Side-chain swaps in a minibinder against Vibrio TusB

The starting design was an 83-residue helical minibinder that lay against the Vibrio protein TusB through its first and third helices.

Target sequence: MLHIIQSQQAIKKALFYIVSSDTILLIEDGVYCASQNHEFYQMVSGKNVFALAEDIDARGLRPYTGNDICCIDYSGFVDLTAKNIASMTWV

Starting binder sequence: SNHFASEDDWMRAIVAARNDKKLLKELLAGVRENIAYYEELAKEVEGDPELFQRTLDSISFHRILRKVLKWLIRKVEAEEAAQ

Here is the predicted structure of the unmutated complex.
């Protein structure tokens, strides 16, 4: 399953439903969770995590983004939705 | 029109249309209509916190779809211009 995380606090709710085979996509303010300095980074580190590069760059987060976070463009966003039977959006 | 598309139905439609500019533009028009509908609905349901929040979540989702669709259309147009 694909979990689309739109805010920093949304990850806390989503974690109760994320299993090891699931994919996490961070977008909008959810991309702050990709920063190694963010309190919620440990909640996503080591999972299958992607972040929308446009949102990372808009927030100046590129230097702080964890090496285990895969940055993708909107083409990558569409590819993730194509690979997953279902998705859930967390606001 | 009455459309009961789930988030997954919207995503599948976009995946299917990803290289088809005409279909992408039709999907974008539908997304814009839904945003306008839900923005008006939000004003009507402000007094019901649960309905209001669900309406805001629908707007947020459609705004993401709008961003995806606009980007895909630009990509197809750029590929056509490069030929």
């Amino acid at each position: 399953m694909l979990h689309i995380i739109q805010s920093q606090q949304a990850i806390k709710k989503a974690l109760f439903y994320i299993v090891s085979s699931d994919t996490i996509l961070l977008i909008e303010d959810g991309v702050y969770c990709a920063s190694q300095n963010h309190e919620f980074y440990q909640m996503v580190s080591g999972k299958n995590v992607f972040a929308l590069a446009e949102d990372i760059d808009a927030r100046g987060l590129r230097p702080y983004t964890g090496n285990d976070i895969c940055c993708i463009d909107y083409s990558g966003f569409v590819d993730l939705t194509a690979k997953n039977i279902a998705s859930m959006t967390w606001v | 029109s009455n459309h009961f598309a789930s988030e997954d139905d919207w995503m599948r439609a976009i995946v299917a249309a990803r290289n088809d500019k005409k279909l992408l533009k039709e999907l974008l028009a539908g997304v814009r209509e839904n945003i306008a509908y839900y923005e008006e609905l939000a004003k009507e349901v402000e007094g019901d916190p649960e309905l209001f929040q669900r309406t805001l979540d629908s707007i947020s989702f459609h705004r993401i779809l709008r961003k995806v669709l606009k980007w895909l259309i630009r990509k197809v147009e750029a590929e056509e211009a490069a030929q």

On binder helix 1, E7 and D8 hydrogen-bonded to the target's strand residues T89 and S87. Further along, M11, V15 and R18 met a target helix at F77, V78, T81 and A82, and R18 formed a salt bridge with its D79. On binder helix 3, I64, V68, W71 and L72 covered a largely nonpolar patch around the target's Y74, F77 and V78, while S60 hydrogen-bonded to target Q6 and K67 paired with target E28.

All structures and outcomes here came from computation, and none was measured in an experiment. Each candidate was made from, and compared with, the best design so far, called the baseline. Swaps always refer to binder residues.

1. V15I reduced predicted binding. This helix 1 valine rested against the target's T81 and A82, and isoleucine touched the same residues. The extra carbon found no new partner and may have crowded the site, though the contacts did not show a cause.

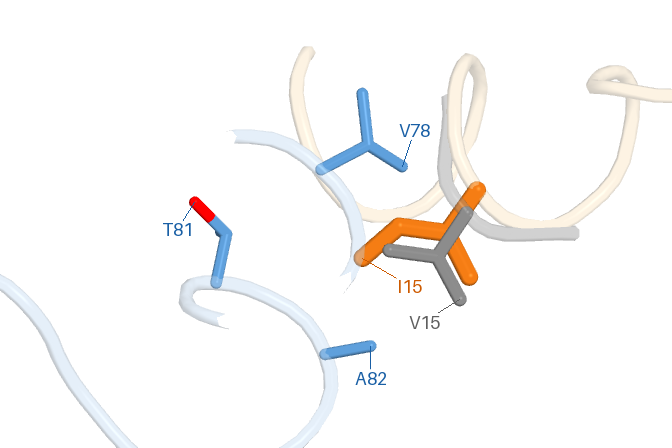
The V15I swap near target V78, T81 and A82, with the old side chain in gray, the new one in orange and target residues in blue. Dashes in these pictures mark polar contacts in a single prediction; the text follows the consensus of the predictions, so the two can differ.

2. M11G was predicted to bind more weakly. Methionine had reached from helix 1 to the target's F77 and T81, whereas glycine only grazed T81. Binder R18 and L72 also lost their contact with target V78. Removing the side chain probably left a gap, and glycine's flexibility may have loosened the helix.

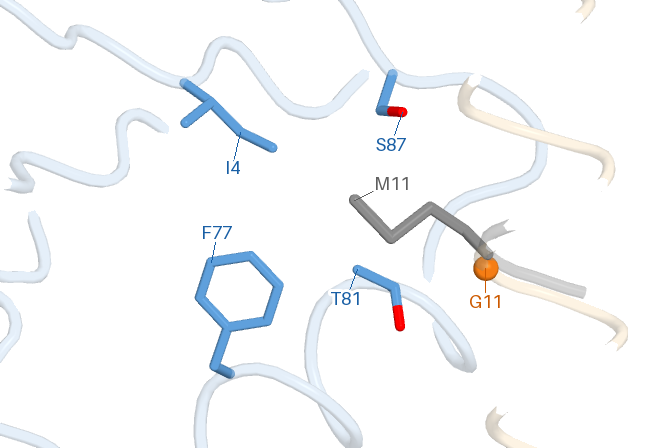
The M11G swap with target I4, F77, T81 and S87.

3. V68M + L69I was expected to be a much stronger binder, and it became the baseline. On helix 3, methionine lay against the target's Y74 and F77 as valine had, while position 69 had no lasting target contact in either form. Binder R12 gained hydrogen bonds to the target backbone at T81 and N84, and binder V15 reached target V78. In exchange, the binder lost the bonds from D8 to the S87 backbone and from S60 to Q6, along with I64's contact with F77. A long, flexible methionine may have fitted the aromatic patch better, but the two swaps were not tested apart.

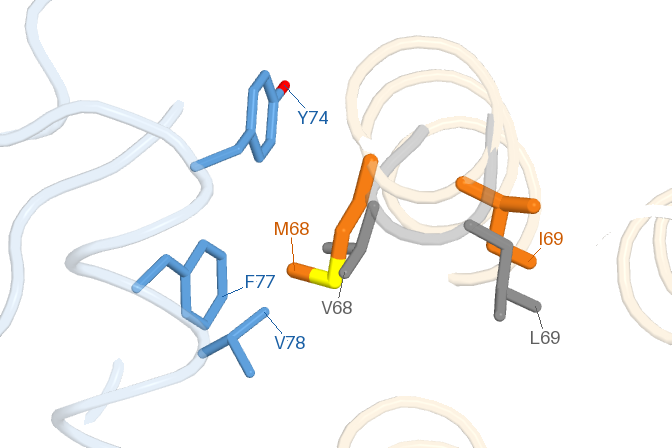
The V68M + L69I swaps with target Y74, F77 and V78.

4. With S58T, predicted binding was essentially unchanged. Neither serine nor threonine at this helix 3 position made steady contact with the target, so the added methyl group presumably had little to act on.

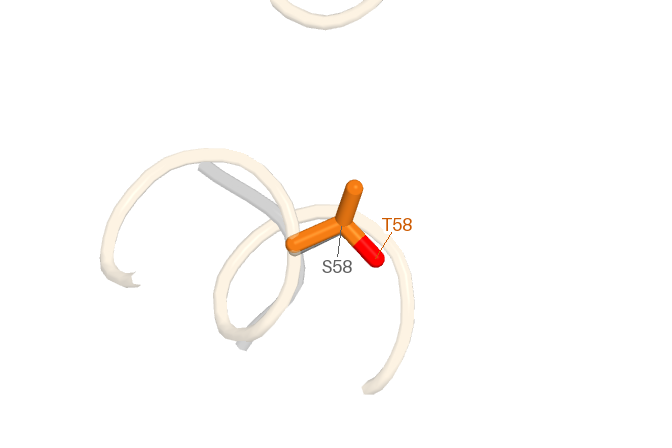
The S58T swap, with no target residue close enough to be drawn.

5. M11H improved predicted binding and was carried forward with V68M + L69I as the new baseline. Histidine kept methionine's contact with target T81 but gave up F77. Binder I64 regained F77, and binder D8 settled against target A86 and recovered its bond to the S87 backbone. Meanwhile, binder R12 lost its bonds to the target backbone and binder V15 left T81. Taken with the glycine result, this suggested that position 11 needed some bulk, and that a compact, polar ring suited the boundary between the target's nonpolar patch and its strand.

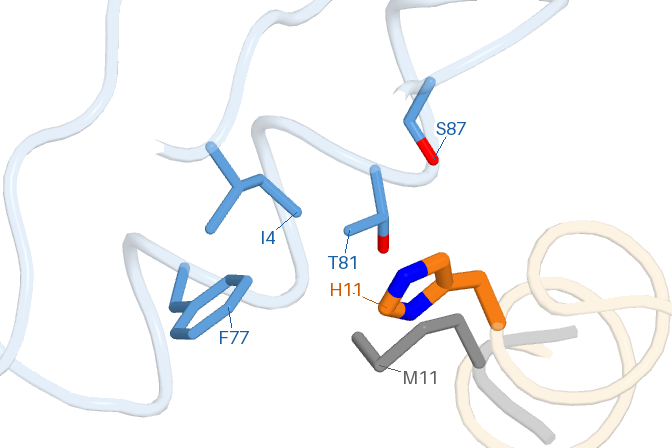
The M11H swap with target I4, F77, T81 and S87.

6. S60N ranked about level with the baseline. On helix 3, serine now only brushed the target's Q6, and the longer asparagine formed a hydrogen bond to it. However, binder D57 lost contact with target V91, and binder I64 with target F77. Those losses may have offset the new bond, or the bond may have been worth little in competition with water.

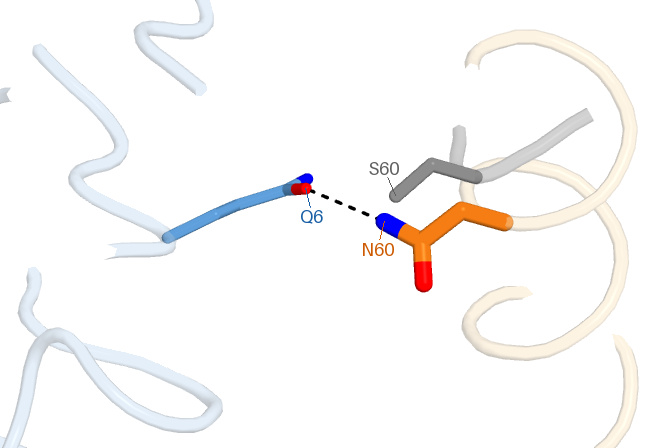
The S60N swap beside target Q6.

7. E7N + M68A was predicted to bind worse. The shorter asparagine lost glutamate's hydrogen bond to target T89. In this baseline M68 spanned the target's Y74, F77 and V78, but alanine reached only Y74, and binder L72 also came away from V78. Thinner coverage of the nonpolar patch was a plausible cause, although the lost bond could have contributed.

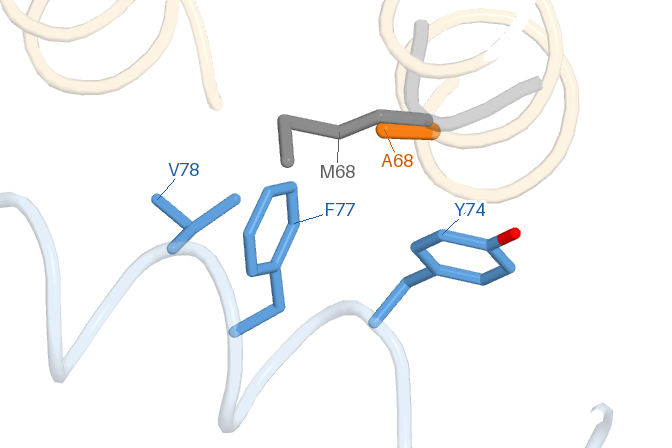
The M68A swap with target Y74, F77 and V78.

8. For K67R + W71A, predicted binding was reduced. Arginine preserved the salt bridge to target E28 and added contact with Y74. Tryptophan had spread across the target's D73, Y74 and S75, whereas alanine touched Y74 alone. Binder K75 gained a hydrogen bond to target S75, and binder D57 left target V91. Since the charge pair survived, the missing ring seemed the likelier cause, but neither swap was tested alone.

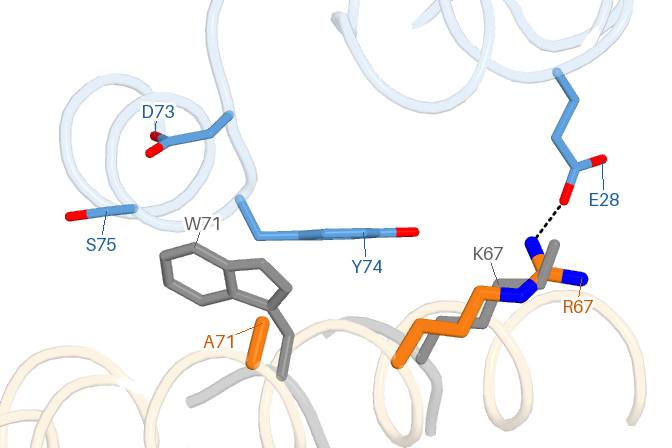
The K67R + W71A swaps with target E28, D73, Y74 and S75.

9. D8E made no appreciable difference to predicted binding. Aspartate had leaned on target A86 and hydrogen-bonded to both the backbone and side chain of S87. Glutamate kept only the backbone bond, and contact with target F77 passed from binder I64 to H11. Position 8 apparently tolerated a longer acid that could still reach the strand.

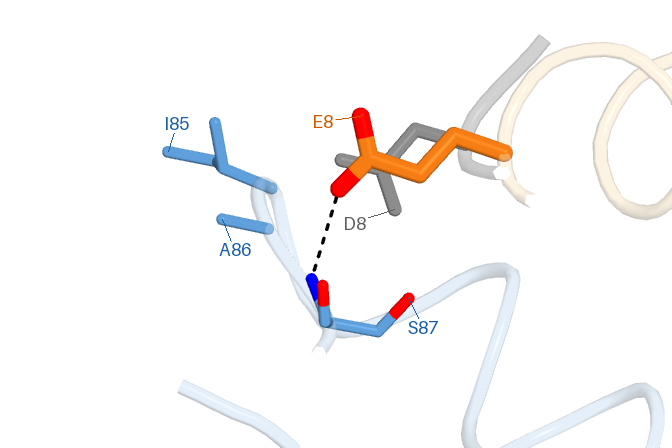
The D8E swap with target I85, A86 and S87.

10. D8N + M68I was expected to be a weaker binder. Asparagine retained contact with target A86 and the bond to the S87 backbone, but lost the bond to the S87 side chain. Isoleucine met the target's Y74 and F77 without extending to V78. Binder K67 picked up contact with Y74, while binder R18 lost its bond to the target's S75 backbone. The loss of charge at 8, the shorter reach at 68, or both could have been responsible.

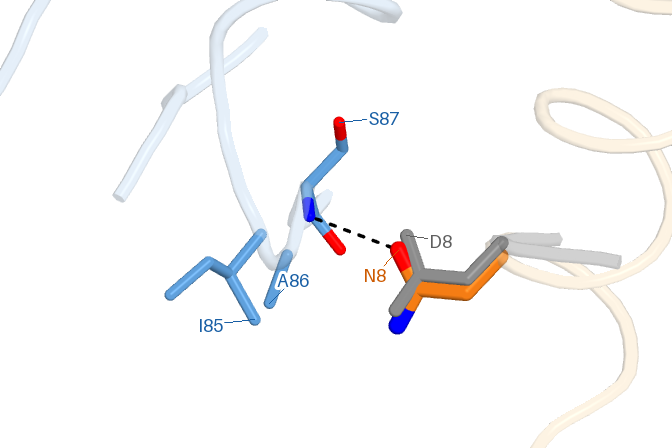
The D8N swap with target I85, A86 and S87.

11. K67M was predicted to bind far more weakly. Methionine, similar to lysine in shape but uncharged, lay against the target's Y74 and could not form the salt bridge to E28. With no other swap or contact change involved, this was good evidence that the positive charge mattered. Nonpolar contact did not make up for it, perhaps because the target's acid was left beside the interface without a partner.

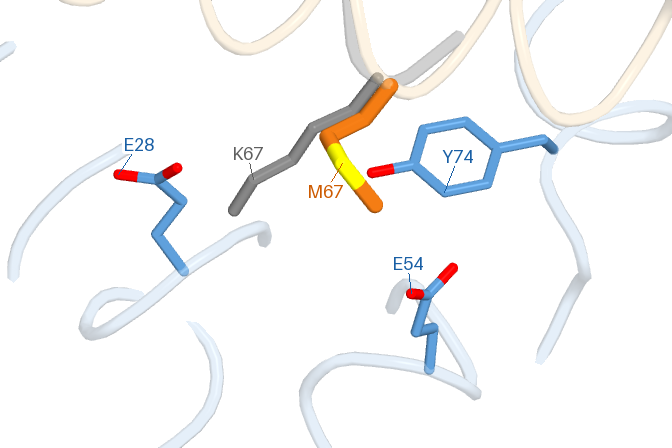
The K67M swap with target E28, E54 and Y74.

12. S60D left predicted binding about where it was. Aspartate, like serine, made only glancing contact with target Q6, and binder I64 lost contact with target F77. As with asparagine, a small polar residue here seemed to matter little.

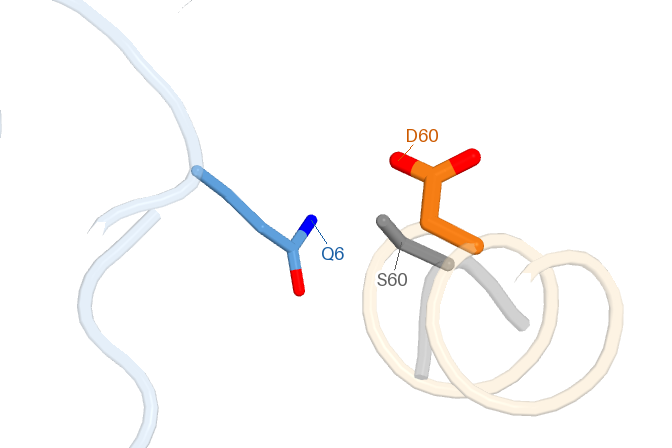
The S60D swap beside target Q6.

13. E7L + K67F ranked far worse, and the complex could not be modelled with confidence, so its contacts were unknown. Leucine could not supply glutamate's hydrogen bond to target T89, nor phenylalanine the salt bridge to target E28. The result agreed with K67M, although the share due to E7L could not be separated.

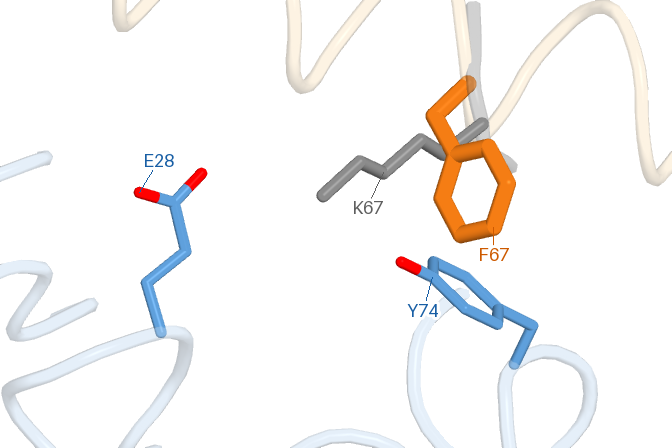
The K67F swap with target E28 and Y74.

14. R18E + M68Q greatly reduced predicted binding and gave no reliable binding arrangement. In the baseline, R18 on helix 1 hydrogen-bonded to the backbone and side chain of target S75, lay along V78 and paired with D79. Glutamate would put a negative charge near that acid, and glutamine would bring a polar amide to the target's Y74, F77 and V78. Either mismatch could have unsettled the interface.

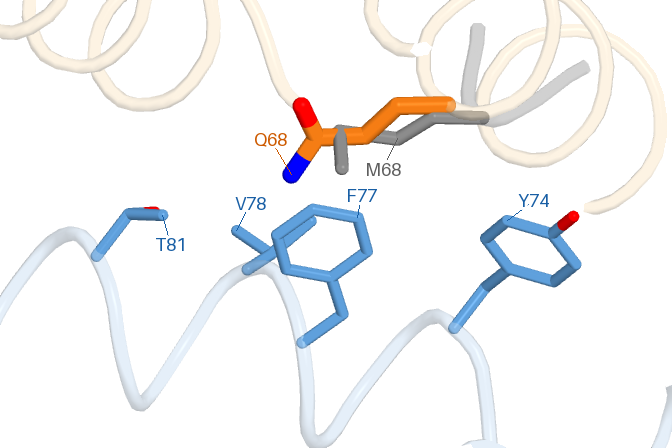
The M68Q swap with target Y74, F77, V78 and T81.

15. E7Q + W71Y was predicted to bind about as well as the baseline. Glutamine kept the hydrogen bond to target T89 and added one to S87. Tyrosine stayed against the target's D73 and Y74 and hydrogen-bonded to D73, though it no longer touched S75. Binder K67 also gained contact with Y74. Unless opposing effects cancelled, a neutral hydrogen-bonding group sufficed at 7 and a different aromatic ring sufficed at 71.

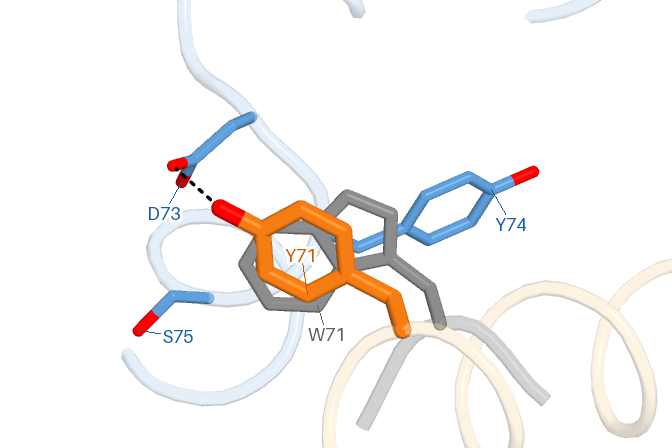
The W71Y swap with target D73, Y74 and S75.

16. D8N + L72I was expected to be a far weaker binder. Asparagine kept the hydrogen bonds to target S87 but left A86, and isoleucine on helix 3 touched target V78 as leucine had. Binder H11 gained contact with target F77. The larger change was at binder R18, which lost its bonds to target S75 and its contact with V78. Isoleucine branches close to the backbone and may have disturbed the packing around V78. Yet both candidates carrying D8N ranked worse and lost R18's bond to the S75 backbone, so L72I could not be singled out.

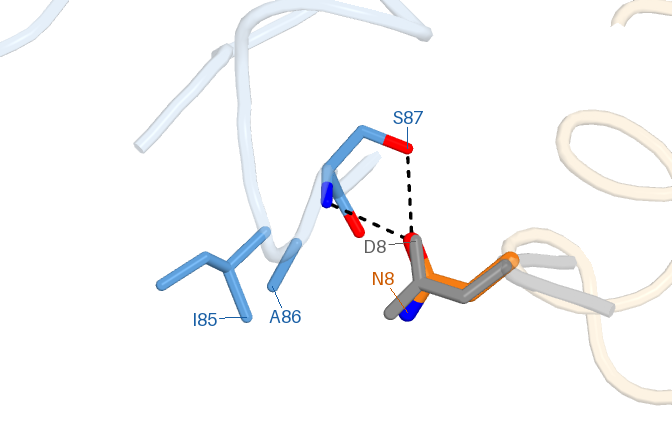
The D8N swap with target I85, A86 and S87.

17. With E7L + S60K, the design was predicted to bind worse. Leucine hardly reached target T89 and could not hydrogen-bond to it. Lysine at 60 lay against target E28 without forming a salt bridge, and binder I64 lost target F77. That last contact had also vanished in candidates that held level, so the missing T89 bond or the long lysine seemed a likelier cause.

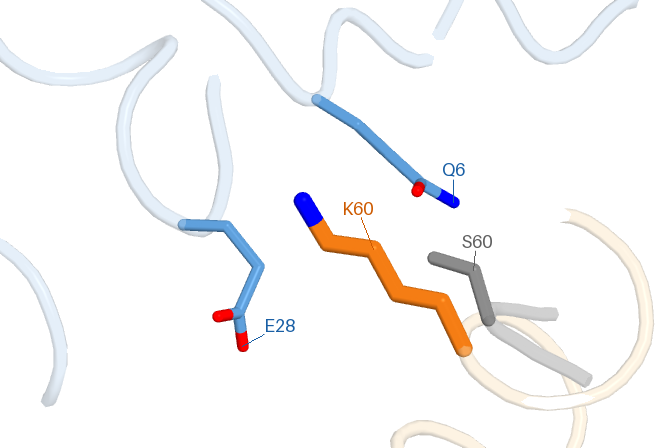
The S60K swap with target Q6 and E28.

18. R18T + M68E was predicted to bind much worse, and no trustworthy placement on the target emerged. Threonine lacked the length and charge with which arginine had linked the target's S75, V78 and D79. Glutamate would have brought a charge into the nonpolar site at target Y74 and F77, where shedding water is costly. As in candidate 14, positions 18 and 68 changed together, so their effects could not be told apart.

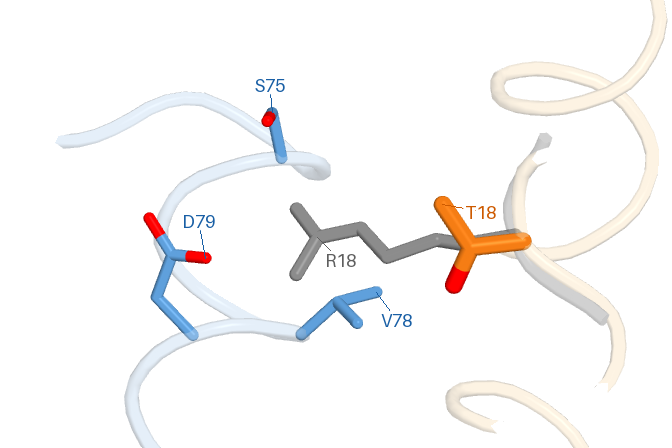
The R18T swap with target S75, V78 and D79, shown with the variant laid onto the earlier design's pose.

The best design overall was candidate 5, which carried M11H + V68M + L69I. It was predicted to bind far better than the starting design, and its interface was modelled with confidence.

Final binder sequence: SNHFASEDDWHRAIVAARNDKKLLKELLAGVRENIAYYEELAKEVEGDPELFQRTLDSISFHRILRKMIKWLIRKVEAEEAAQ

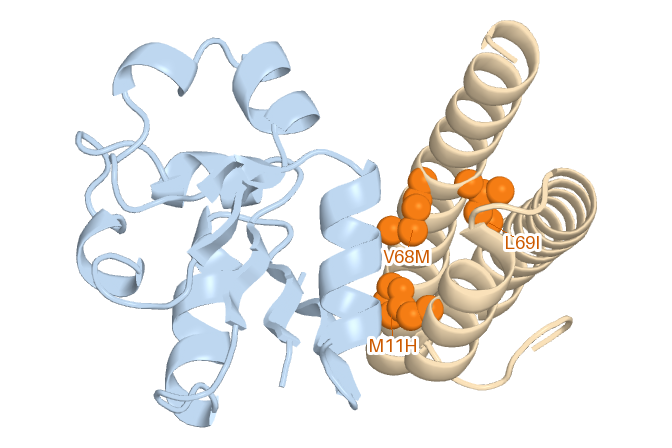
The whole final complex, with the target in pale blue, the binder in pale orange and the side chains that differ from the start as orange spheres.

For this target, the predictions favored nonpolar coverage of Y74, F77 and V78, flanked by positive charges facing E28 and D79. The clearest requirement was a positive side chain at binder position 67, where nonpolar replacements fared very badly. The best design also had arginine at 18, a long methionine at 68 (introduced with isoleucine at 69), an aromatic ring at 71 and leucine at 72. Smaller, branched or polar residues at 68, alanine at 71, isoleucine at 72 and loss of the arginine all appeared in candidates that ranked worse, though always alongside another swap.

Along the rest of helix 1, the predictions favored histidine at 11 and valine at 15, facing the target's T81 and A82, and disfavored glycine at 11 and isoleucine at 15. The target strand at S87 and T89 appeared to suit an acid at binder position 8 and a side chain long enough to hydrogen-bond at 7, such as glutamate or glutamine. Binder positions 58 and 60 accepted the small polar swaps tried there, but offered no predicted gain.